The target was a DUF1922 domain-containing protein from unclassified Candidatus Bathyarchaeota.

Target sequence: MGAALSLGRYIVFICPRCGMPRYAREGQKTAKCLYCGFRISLNPLKVRILLRTESSRIAREAVEKYKAKSLPHRKKYFG

Starting antibody Fv, each chain numbered sequentially: VH: QITLKESGPTLVKPTQTLTLTCTVSGFSLTDDNVHWIRQPPGKALEWLGVIYARDNKRYNAAFMSRLTITKDNSKNQVVLTMNNMDPVDTATYYCARESATILGFDYWGQGTLVTVSS VL: DIQMTQSPSSLSASVGDRVTITCKASQDVDDNLAWYQQKPGKAPKLLIYDADDLYTGVPDRFSGSGYGTDFTFTISSLQPEDIATYFCQQSDIAPETFGQGTKLEIK

Predicted starting complex, target first:
């Protein structure tokens, strides 16, 4: 048993170059930013983690939420 | 309702420049990435490059000297330009979407076969 | 570049059989591994992403597993409509690379 069965947790974090969110399995070494292509080091001392969860669905939903907050044209919709 | 469609010439002579346009609908080019991938007849898929939501680009080093990818966010178009075409470049060319939440290519165009011959 | 090696390159099986295809990456790609189905003359369809997550609308007889360099794709009970070529793709390190494919036929 181990991480090879994808039983670990997910982290949601921010790209240090463009500020956009991404998710990955906790323990993964790097991830590419899906907005600007920067390769993000997932060193816990260097990456800003917004949330940890055992659910990939919750991680994806959180990325969508933080993405909406970060996009300029999406922010024009204030109620 | 997400769609991608490749358009452009289907026959190109050796040494000519290929220009293909990917027209997208149902998502914004400022939200998601578009990749170009080709498939020579009977062979594996071959990644050409990507243009990211933030306009950054990455190219496969094997094609970098003759490949350009650009986009116009307001026209929903991504353009592939490949110089100095050769018969070995004969392939079906696809554009495909990558989103921030689906880490694969979840929507593909139908593809366009480009034949390079005299 | 990361090389993706699939086994077997072709496979013949009967309806109802369990089918297993493997994909080996030449370098660690974590779980950045997807599986696609491609029928002749058609664009690929995404089946599995993140090594083991089933894409929306894909039948649950399809599954994936693995982490790092060794990945497995399984069809639990083969159906006639599953005739296709299947291939893996790593999206960790550019250039993104694809396996050479496994052609699946029904006996």
């Amino acid at each position: 048993m181990g991480a090879a069965l994808s039983l670990g947790r997910y982290i949601v974090f921010i790209c240090p170059r463009c500020g956009m969110p991404r998710y990955a399995r906790e323990g993964q070494k790097t991830a590419k930013c899906l907005y600007c292509g920067f390769r993000i080091s997932l060193n816990p001392l260097k990456v800003r983690i917004l949330l940890r969860t055992e659910s990939s669905r919750i991680a994806r939903e959180a990325v969508e939420k933080y993405k909406a907050k970060s996009l300029p044209h999406r922010k024009k919709y204030f109620g | 309702q997400i769609t991608l469609k490749e358009s452009g010439p289907t026959l190109v002579k050796p040494t000519q420049t290929l220009t293909l346009t990917c027209t997208v609908s149902g998502f914004s080019l400022t939200d998601d990435n578009v990749h170009w991938i080709r498939q020579p007849p009977g062979k594996a898929l071959e990644w050409l490059g990507v243009i990211y939501a933030r306009d950054n680009k990455r190219y496969n080093a094997a094609f970098m000297s003759r490949l350009t990818i650009t986009k116009d966010n307001s026209k929903n178009q991504v353009v592939l330009t490949m110089n100095n075409m050769d018969p070995v470049d004969t392939a079906t060319y696809y554009c495909a979407r990558e989103s921030a939440t689906i880490l694969g290519f979840d929507y593909w165009g139908q593809g366009t076969l480009v034949t390079v011959s005299s | 570049d990361i090389q993706m090696t699939q086994s077997p390159s072709s496979l013949s099986a009967s309806v109802g059989d369990r089918v297993t295809i493997t994909c080996k990456a030449s370098q660690d790609v974590d779980d950045n591994l997807a599986w696609y189905q491609q029928k002749p003359g058609k664009a690929p369809k995404l089946l599995i992403y993140d090594a083991d997550d089933l894409y929306t609308g894909v039948p649950d007889r399809f599954s994936g597993s693995g982490y790092g360099t060794d990945f497995t794709f399984t069809i639990s009970s083969l159906q006639p409509e599953d005739i296709a070529t299947y291939f893996c793709q790593q999206s960790d390190i550019a250039p993104e690379t694809f396996g050479q494919g496994t052609k699946l036929e029904i006996k």

All structures and outcomes here were predicted by computation, and none was measured in an experiment.

## Heavy R54E

Heavy Arg54, in CDR-H2, lay against target Met20, Tyr35 and Cys36, and its backbone hydrogen-bonded to that of Tyr35. With R54E, the binder was predicted to hold the target far less firmly than the starting design, which remained the incumbent. The variant had no reliable placement on the target. Glutamate is shorter than arginine and oppositely charged, and either difference may have suited this aromatic and sulfur-containing patch poorly.

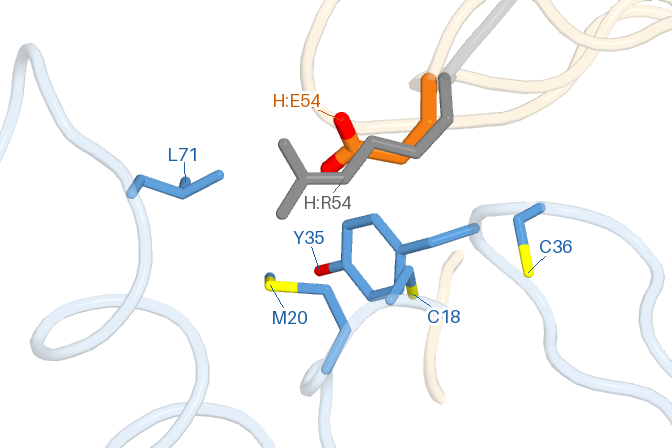
Heavy R54E overlaid on the incumbent's pose, with the old side chain gray, the new one orange, and target residues including Met20, Tyr35 and Cys36 blue. The close-ups each come from a single predicted structure, whose polar contacts are dashed; the description keeps to bonds found in a majority of the models.

## Light D50E

D50E lengthened light Asp50, a CDR-L2 residue hydrogen-bonded to target Tyr23. Once the binder acquired it, the modelled complex was about as stable as before, and the substitution was not kept. Light Glu50 retained the bond and also packed against Tyr23, while heavy Asp31 met target Lys67. The site apparently accommodated a longer acid without profiting from it.

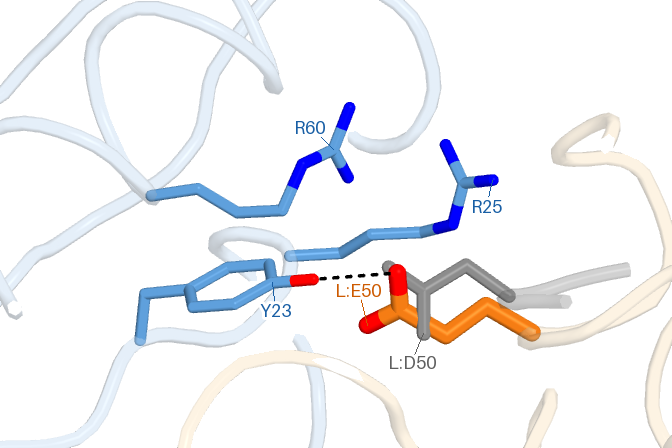
Light D50E beside target Tyr23, Arg25 and Arg60.

## Heavy N33M and L103W

Heavy Asn33, in CDR-H1, hydrogen-bonded to the backbone of target Leu34, and heavy Leu103, in CDR-H3, rested against the same leucine. N33M with L103W left the Fv a much weaker binder in the prediction. No dependable pose emerged. Methionine cannot reproduce the amide's hydrogen bond, and tryptophan may have crowded the site, but their effects could not be separated.

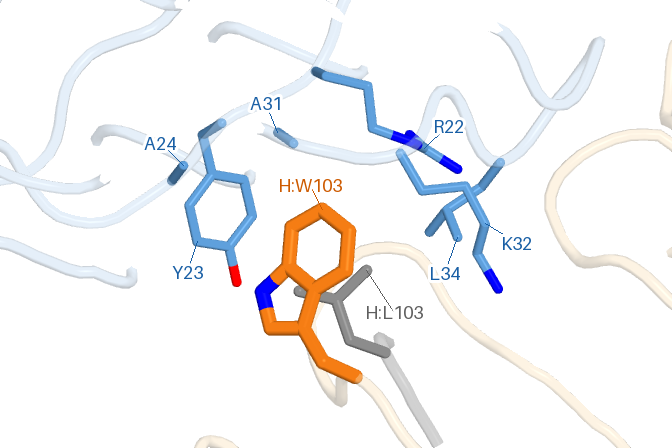
Heavy L103W among target Arg22, Tyr23, Lys32 and Leu34.

## Heavy R54F

The change was R54F, which put an aromatic ring where heavy Arg54 had met target Met20, Tyr35 and Cys36. The predicted effect was a looser hold on the target. The ring's contacts were uncertain. Although phenylalanine often packs well with such neighbours, it probably could not replace arginine's flexible reach or positive charge.

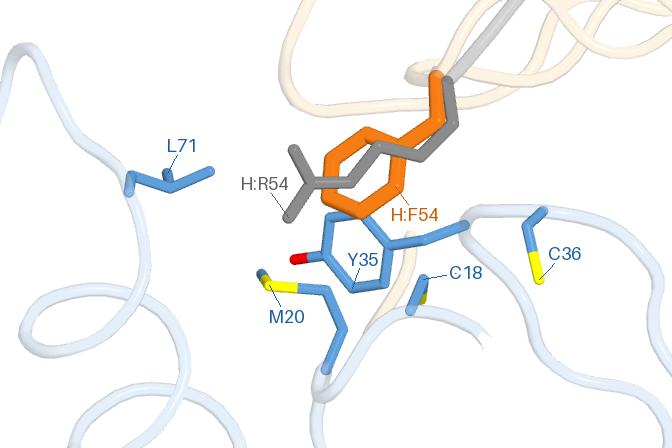
Heavy R54F superposed on the incumbent's pose, near target Met20, Tyr35 and Cys36.

## Heavy N33D

N33D exchanged the amide of heavy Asn33, which bonded to the backbone of target Leu34, for a carboxylate of similar shape. The main finding was that it greatly weakened the computed interaction. The binder could not be positioned with confidence. If asparagine donated its hydrogen bond to a backbone carbonyl, charged aspartate would have been unable to do the same.

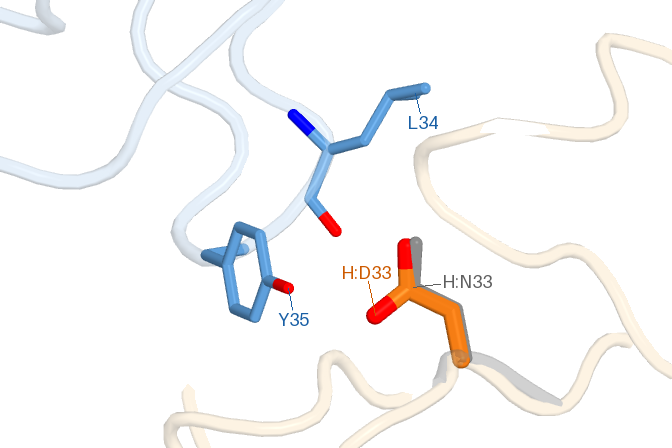
Heavy N33D laid over the incumbent's pose, with target Leu34 and Tyr35.

## Heavy R54W

R54W placed the largest aromatic side chain at heavy position 54, where arginine had lain along target Met20, Tyr35 and Cys36. In this variant, the predicted interaction was severely weakened. There was no trustworthy structure to inspect. Tryptophan fared worse than phenylalanine, suggesting that extra rigid bulk compounded the loss of arginine.

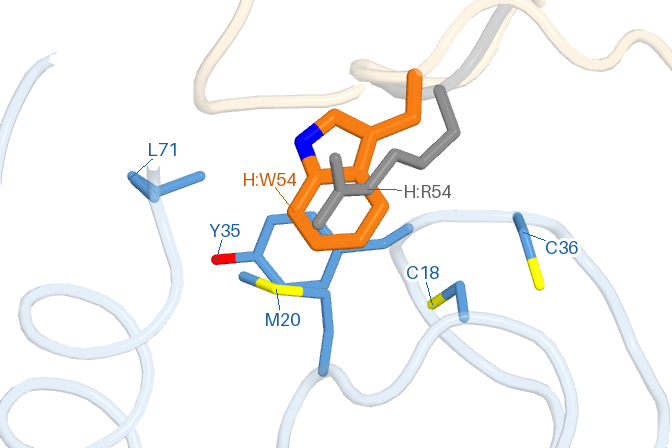
Heavy R54W overlaid on the incumbent's pose, beside target Met20, Tyr35 and Cys36.

## Heavy N33I

N33I introduced a branched hydrocarbon in place of heavy Asn33, the hydrogen-bond partner of the target Leu34 backbone. With it, the binder was expected to hold the target less firmly. Its new contacts could not be established. Isoleucine has no polar side-chain group, so losing the hydrogen bond was a likely cause, though this did not explain why it cost less than aspartate.

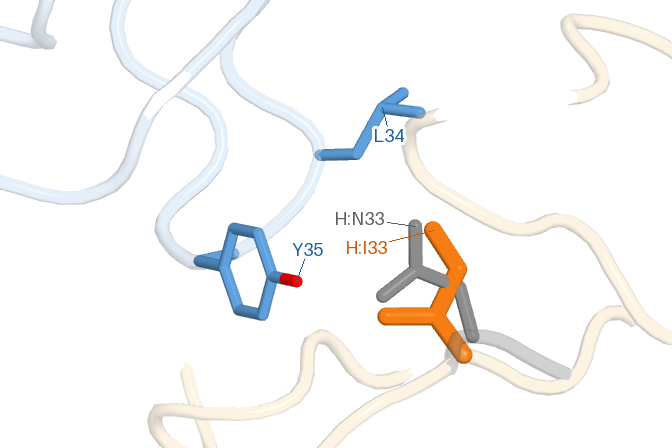
Heavy N33I next to target Leu34 and Tyr35.

## Heavy Y52N and light D92G

Heavy Tyr52, in CDR-H2, covered target Tyr35, Cys36 and Gly37. Light Asp92, in CDR-L3, engaged target Arg39 through a salt bridge and a backbone hydrogen bond. When the binder took on heavy Y52N and light D92G, the modelled complex became far less stable. Its geometry was unresolved. Removing the aromatic surface, removing the charge or making the light-chain loop more flexible could each have contributed.

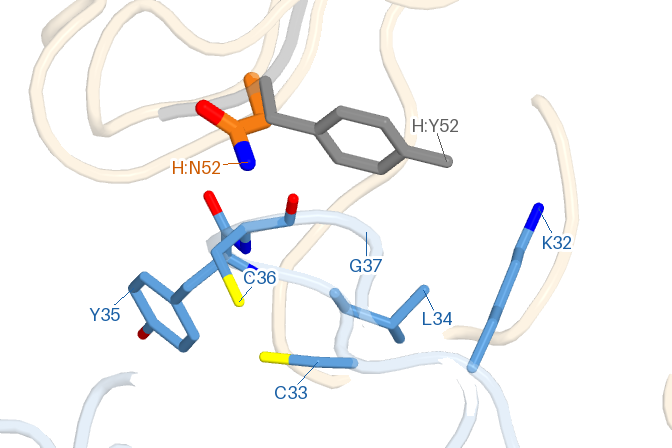
Heavy Y52N superposed on the incumbent's pose, with target Tyr35, Cys36 and Gly37.

## Heavy N33L

N33L roughly preserved the shape of heavy Asn33 but removed the amide that bonded to the target Leu34 backbone. It left the Fv a far weaker predicted binder, with no well-defined pose. Since both leucine and aspartate resemble asparagine in outline, the position seemed to depend on the amide's chemistry.

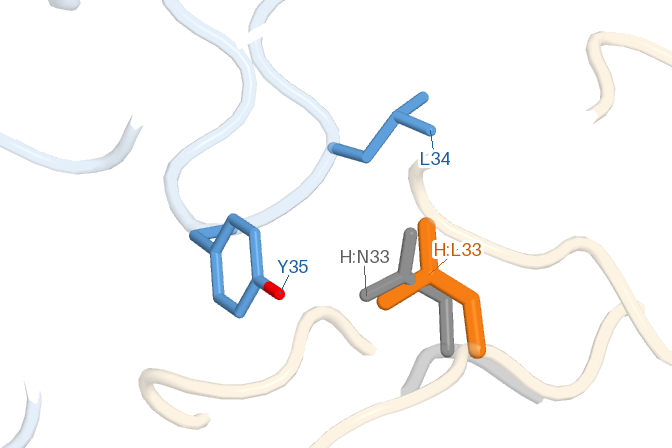
Heavy N33L alongside target Leu34 and Tyr35.

## Heavy T101W and light D28Q

This variant combined heavy T101W with light D28Q. Heavy Thr101, in CDR-H3, leaned on Arg60 and hydrogen-bonded to Glu64 in a target helix, whereas light Asp28, in CDR-L1, had no consistent target contact. The computed effect was a looser hold. Neither new side chain could be located reliably at the interface. Trading a small hydroxyl-bearing residue for an indole against the helix was a plausible cause, but neither substitution was tested alone.

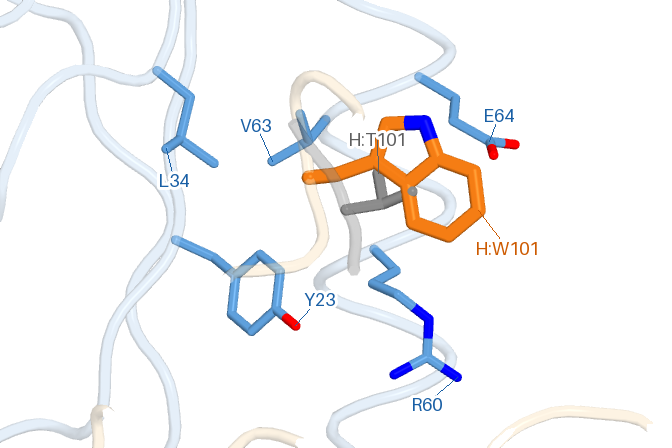
Heavy T101W near target Arg60, Val63 and Glu64.

## Heavy E98I

Heavy Glu98, in CDR-H3, formed a salt bridge with target Lys32 and packed against target Leu34. The point to note about E98I was that it weakened the predicted interaction. Isoleucine still touched Leu34, but the salt bridge was gone. Heavy Arg54 also lost its backbone bond to target Tyr35, while heavy Asn56 gained a hydrogen bond to the target Cys36 backbone. Nonpolar contact apparently could not make up for the missing charge pair.

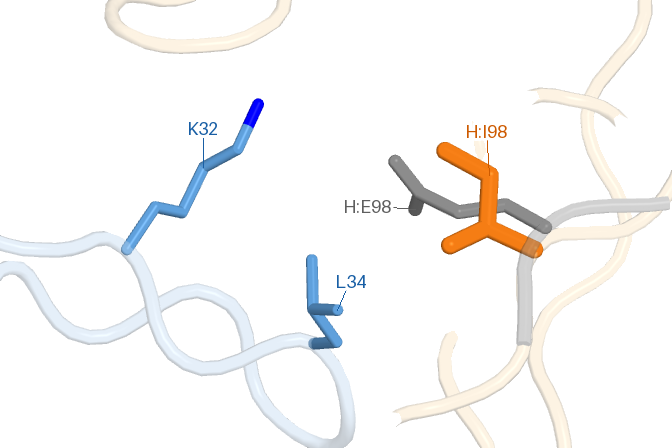
Heavy E98I with target Lys32 and Leu34.

## Light D30Y

Light Asp30, in CDR-L1, sat against Gln28 in a target loop. In the D30Y variant, the modelled interaction was greatly strengthened, and this design became the incumbent. Light Tyr30 kept the Gln28 contact and hydrogen-bonded to the backbone of target Lys29. Its longer reach and broad ring probably fitted the loop better. The gain came despite the loss of the hydrogen bond from light Tyr49 to target Arg60 and the salt bridge from light Asp52 to target Arg25.

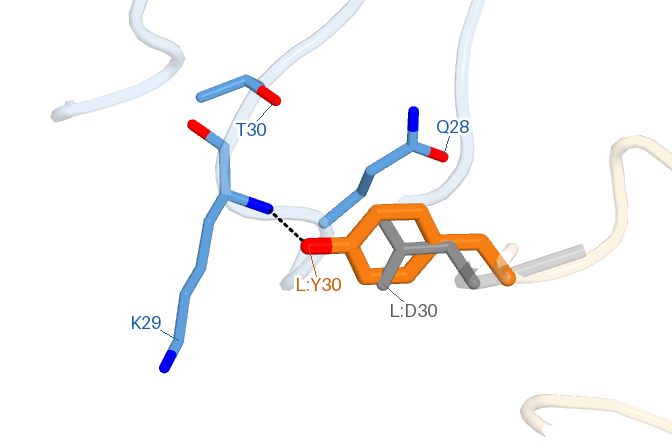
Light D30Y beside target Gln28, Lys29 and Thr30.

## Light I93W

Light Ile93, in CDR-L3, only grazed target Arg39. With I93W, the binder was predicted to hold the target about as firmly as the D30Y incumbent, so isoleucine stayed. Tryptophan made fuller contact with Arg39, and light Asp50 settled against target Tyr23. Aromatic rings often pair well with arginine, and the contacts did not explain why the added packing brought no clear benefit.

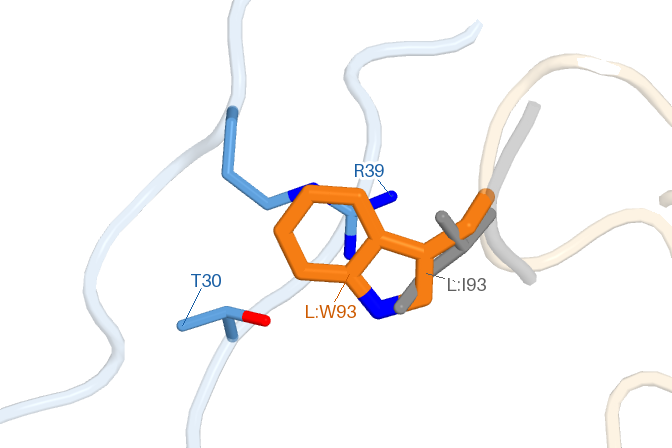
Light I93W near target Thr30 and Arg39.

## Heavy A100G

A100G removed the methyl group of heavy Ala100, a CDR-H3 residue that rested on target Tyr35. Once the binder acquired it, the computed complex was more stable, and it joined light D30Y in the incumbent. Glycine itself only brushed target Pro21, Leu34, Tyr35, Val63 and Lys67. Its neighbours, however, gained packing: heavy Glu98 with target Leu34, heavy Ile102 with target Arg60, and heavy Leu103 with target Lys32. A smaller, more flexible residue may have let the whole loop seat better.

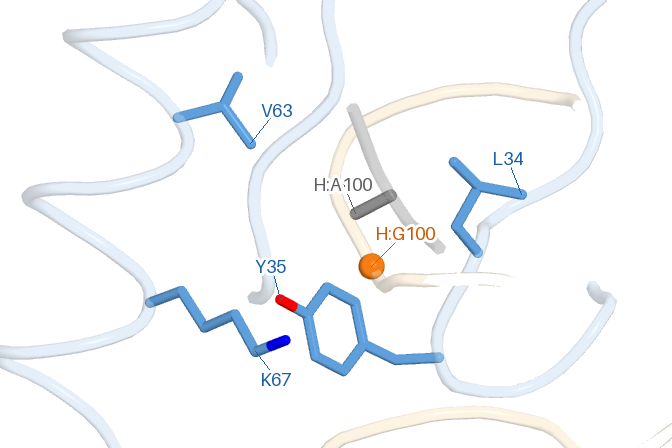
Heavy A100G among target Leu34, Tyr35, Val63 and Lys67.

## Light S91H and D92Y

In CDR-L3, light Ser91 made a backbone hydrogen bond with target Lys32, and light Asp92 had a salt bridge and a backbone hydrogen bond with target Arg39. Together, S91H and D92Y left the Fv a stronger predicted binder, and both were carried forward.

Light Tyr92 gave up the salt bridge but kept the backbone bond, lay against target Gln28 and hydrogen-bonded to target Thr30. Light His91 made only marginal contact with target Lys32. Heavy Leu103 lost its packing with that lysine, and light Tyr30 its bond to target Lys29. The new tyrosine's contacts may have outweighed these losses, but the gain could be assigned only to the pair.

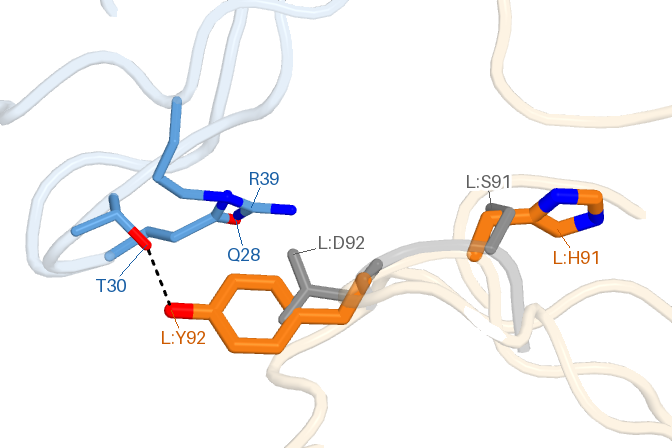
Light S91H and D92Y with target Gln28, Thr30 and Arg39.

## Heavy Y52S

The change was Y52S, which removed the ring that heavy Tyr52 spread over target Tyr35, Cys36 and Gly37. The expected effect was a far looser hold than the incumbent's. No convincing arrangement of the complex was found. Serine retains a hydroxyl but lacks tyrosine's reach and surface, so the ring probably mattered, in keeping with the earlier variant containing Y52N.

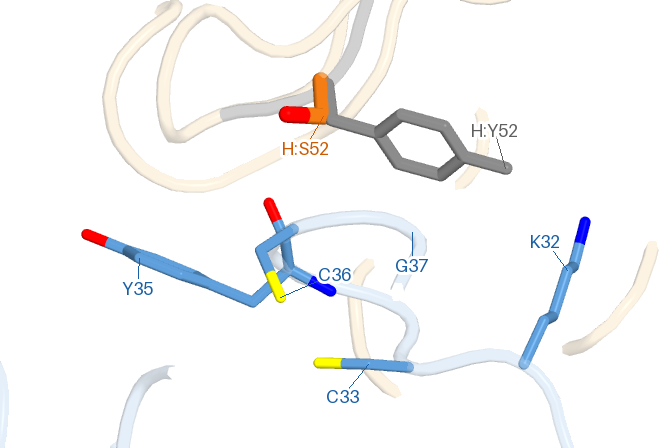
Heavy Y52S laid over the incumbent's pose, near target Tyr35, Cys36 and Gly37.

## Heavy R54M and light D53R

In the incumbent, heavy Arg54 contacted target Tyr35 and Cys36 and shared a backbone hydrogen bond with Tyr35. Light Asp53, in CDR-L2, hydrogen-bonded to target Ser56 and formed a salt bridge with target Arg60. The upshot of heavy R54M with light D53R was a greatly weakened interaction in the prediction. The pose was too uncertain to assign contacts. Light Arg53 may have repelled target Arg60, and methionine lacked the charged tip of heavy Arg54, but the share due to each was unknown.

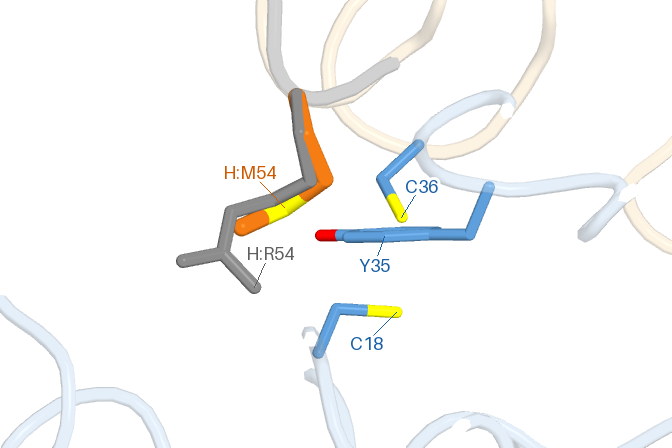
Heavy R54M overlaid on the incumbent's pose, with target Cys18, Tyr35 and Cys36.

## The final design and what the predictions favored

The best design carried heavy A100G and light D30Y, S91H and D92Y. It had a confidently modelled interface and was predicted to bind far better than the start.

Final sequence: VH: QITLKESGPTLVKPTQTLTLTCTVSGFSLTDDNVHWIRQPPGKALEWLGVIYARDNKRYNAAFMSRLTITKDNSKNQVVLTMNNMDPVDTATYYCARESGTILGFDYWGQGTLVTVSS VL: DIQMTQSPSSLSASVGDRVTITCKASQDVYDNLAWYQQKPGKAPKLLIYDADDLYTGVPDRFSGSGYGTDFTFTISSLQPEDIATYFCQQHYIAPETFGQGTKLEIK

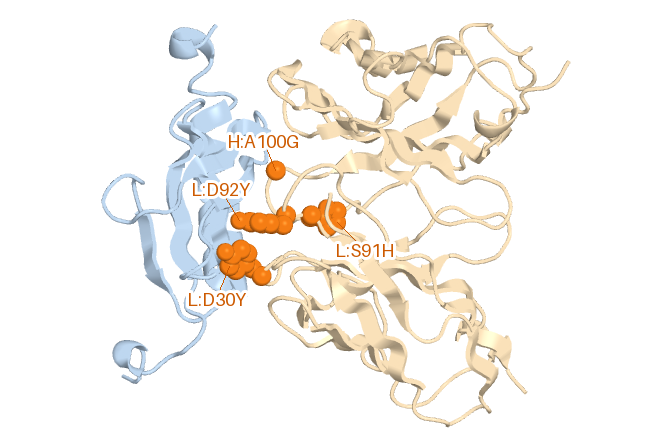
The whole final complex, with the target pale blue, the binder pale orange and the side chains that differ from the start as orange spheres.

Around target Lys32 to Gly37, the predictions favored keeping the heavy chain's chemistry: an amide at Asn33 for the target backbone, a ring at Tyr52, the long basic side chain of Arg54, and an acid at Glu98 opposite target Lys32. Glycine was preferred to alanine at heavy position 100. Facing the target helix, the best design retained small, polar heavy Thr101 and acidic light Asp53, though both were varied only in paired substitutions.

Near target Gln28 to Thr30, the predictions favored tyrosines able to both pack and hydrogen-bond, at light position 30 and, together with His91, at light position 92. Larger side chains at light positions 50 and 93 made little difference. The substitutions to avoid, by these predictions, were acidic or nonpolar residues at heavy 33, small ones at heavy 52, acidic or aromatic ones at heavy 54, and a nonpolar replacement for the acid at heavy 98.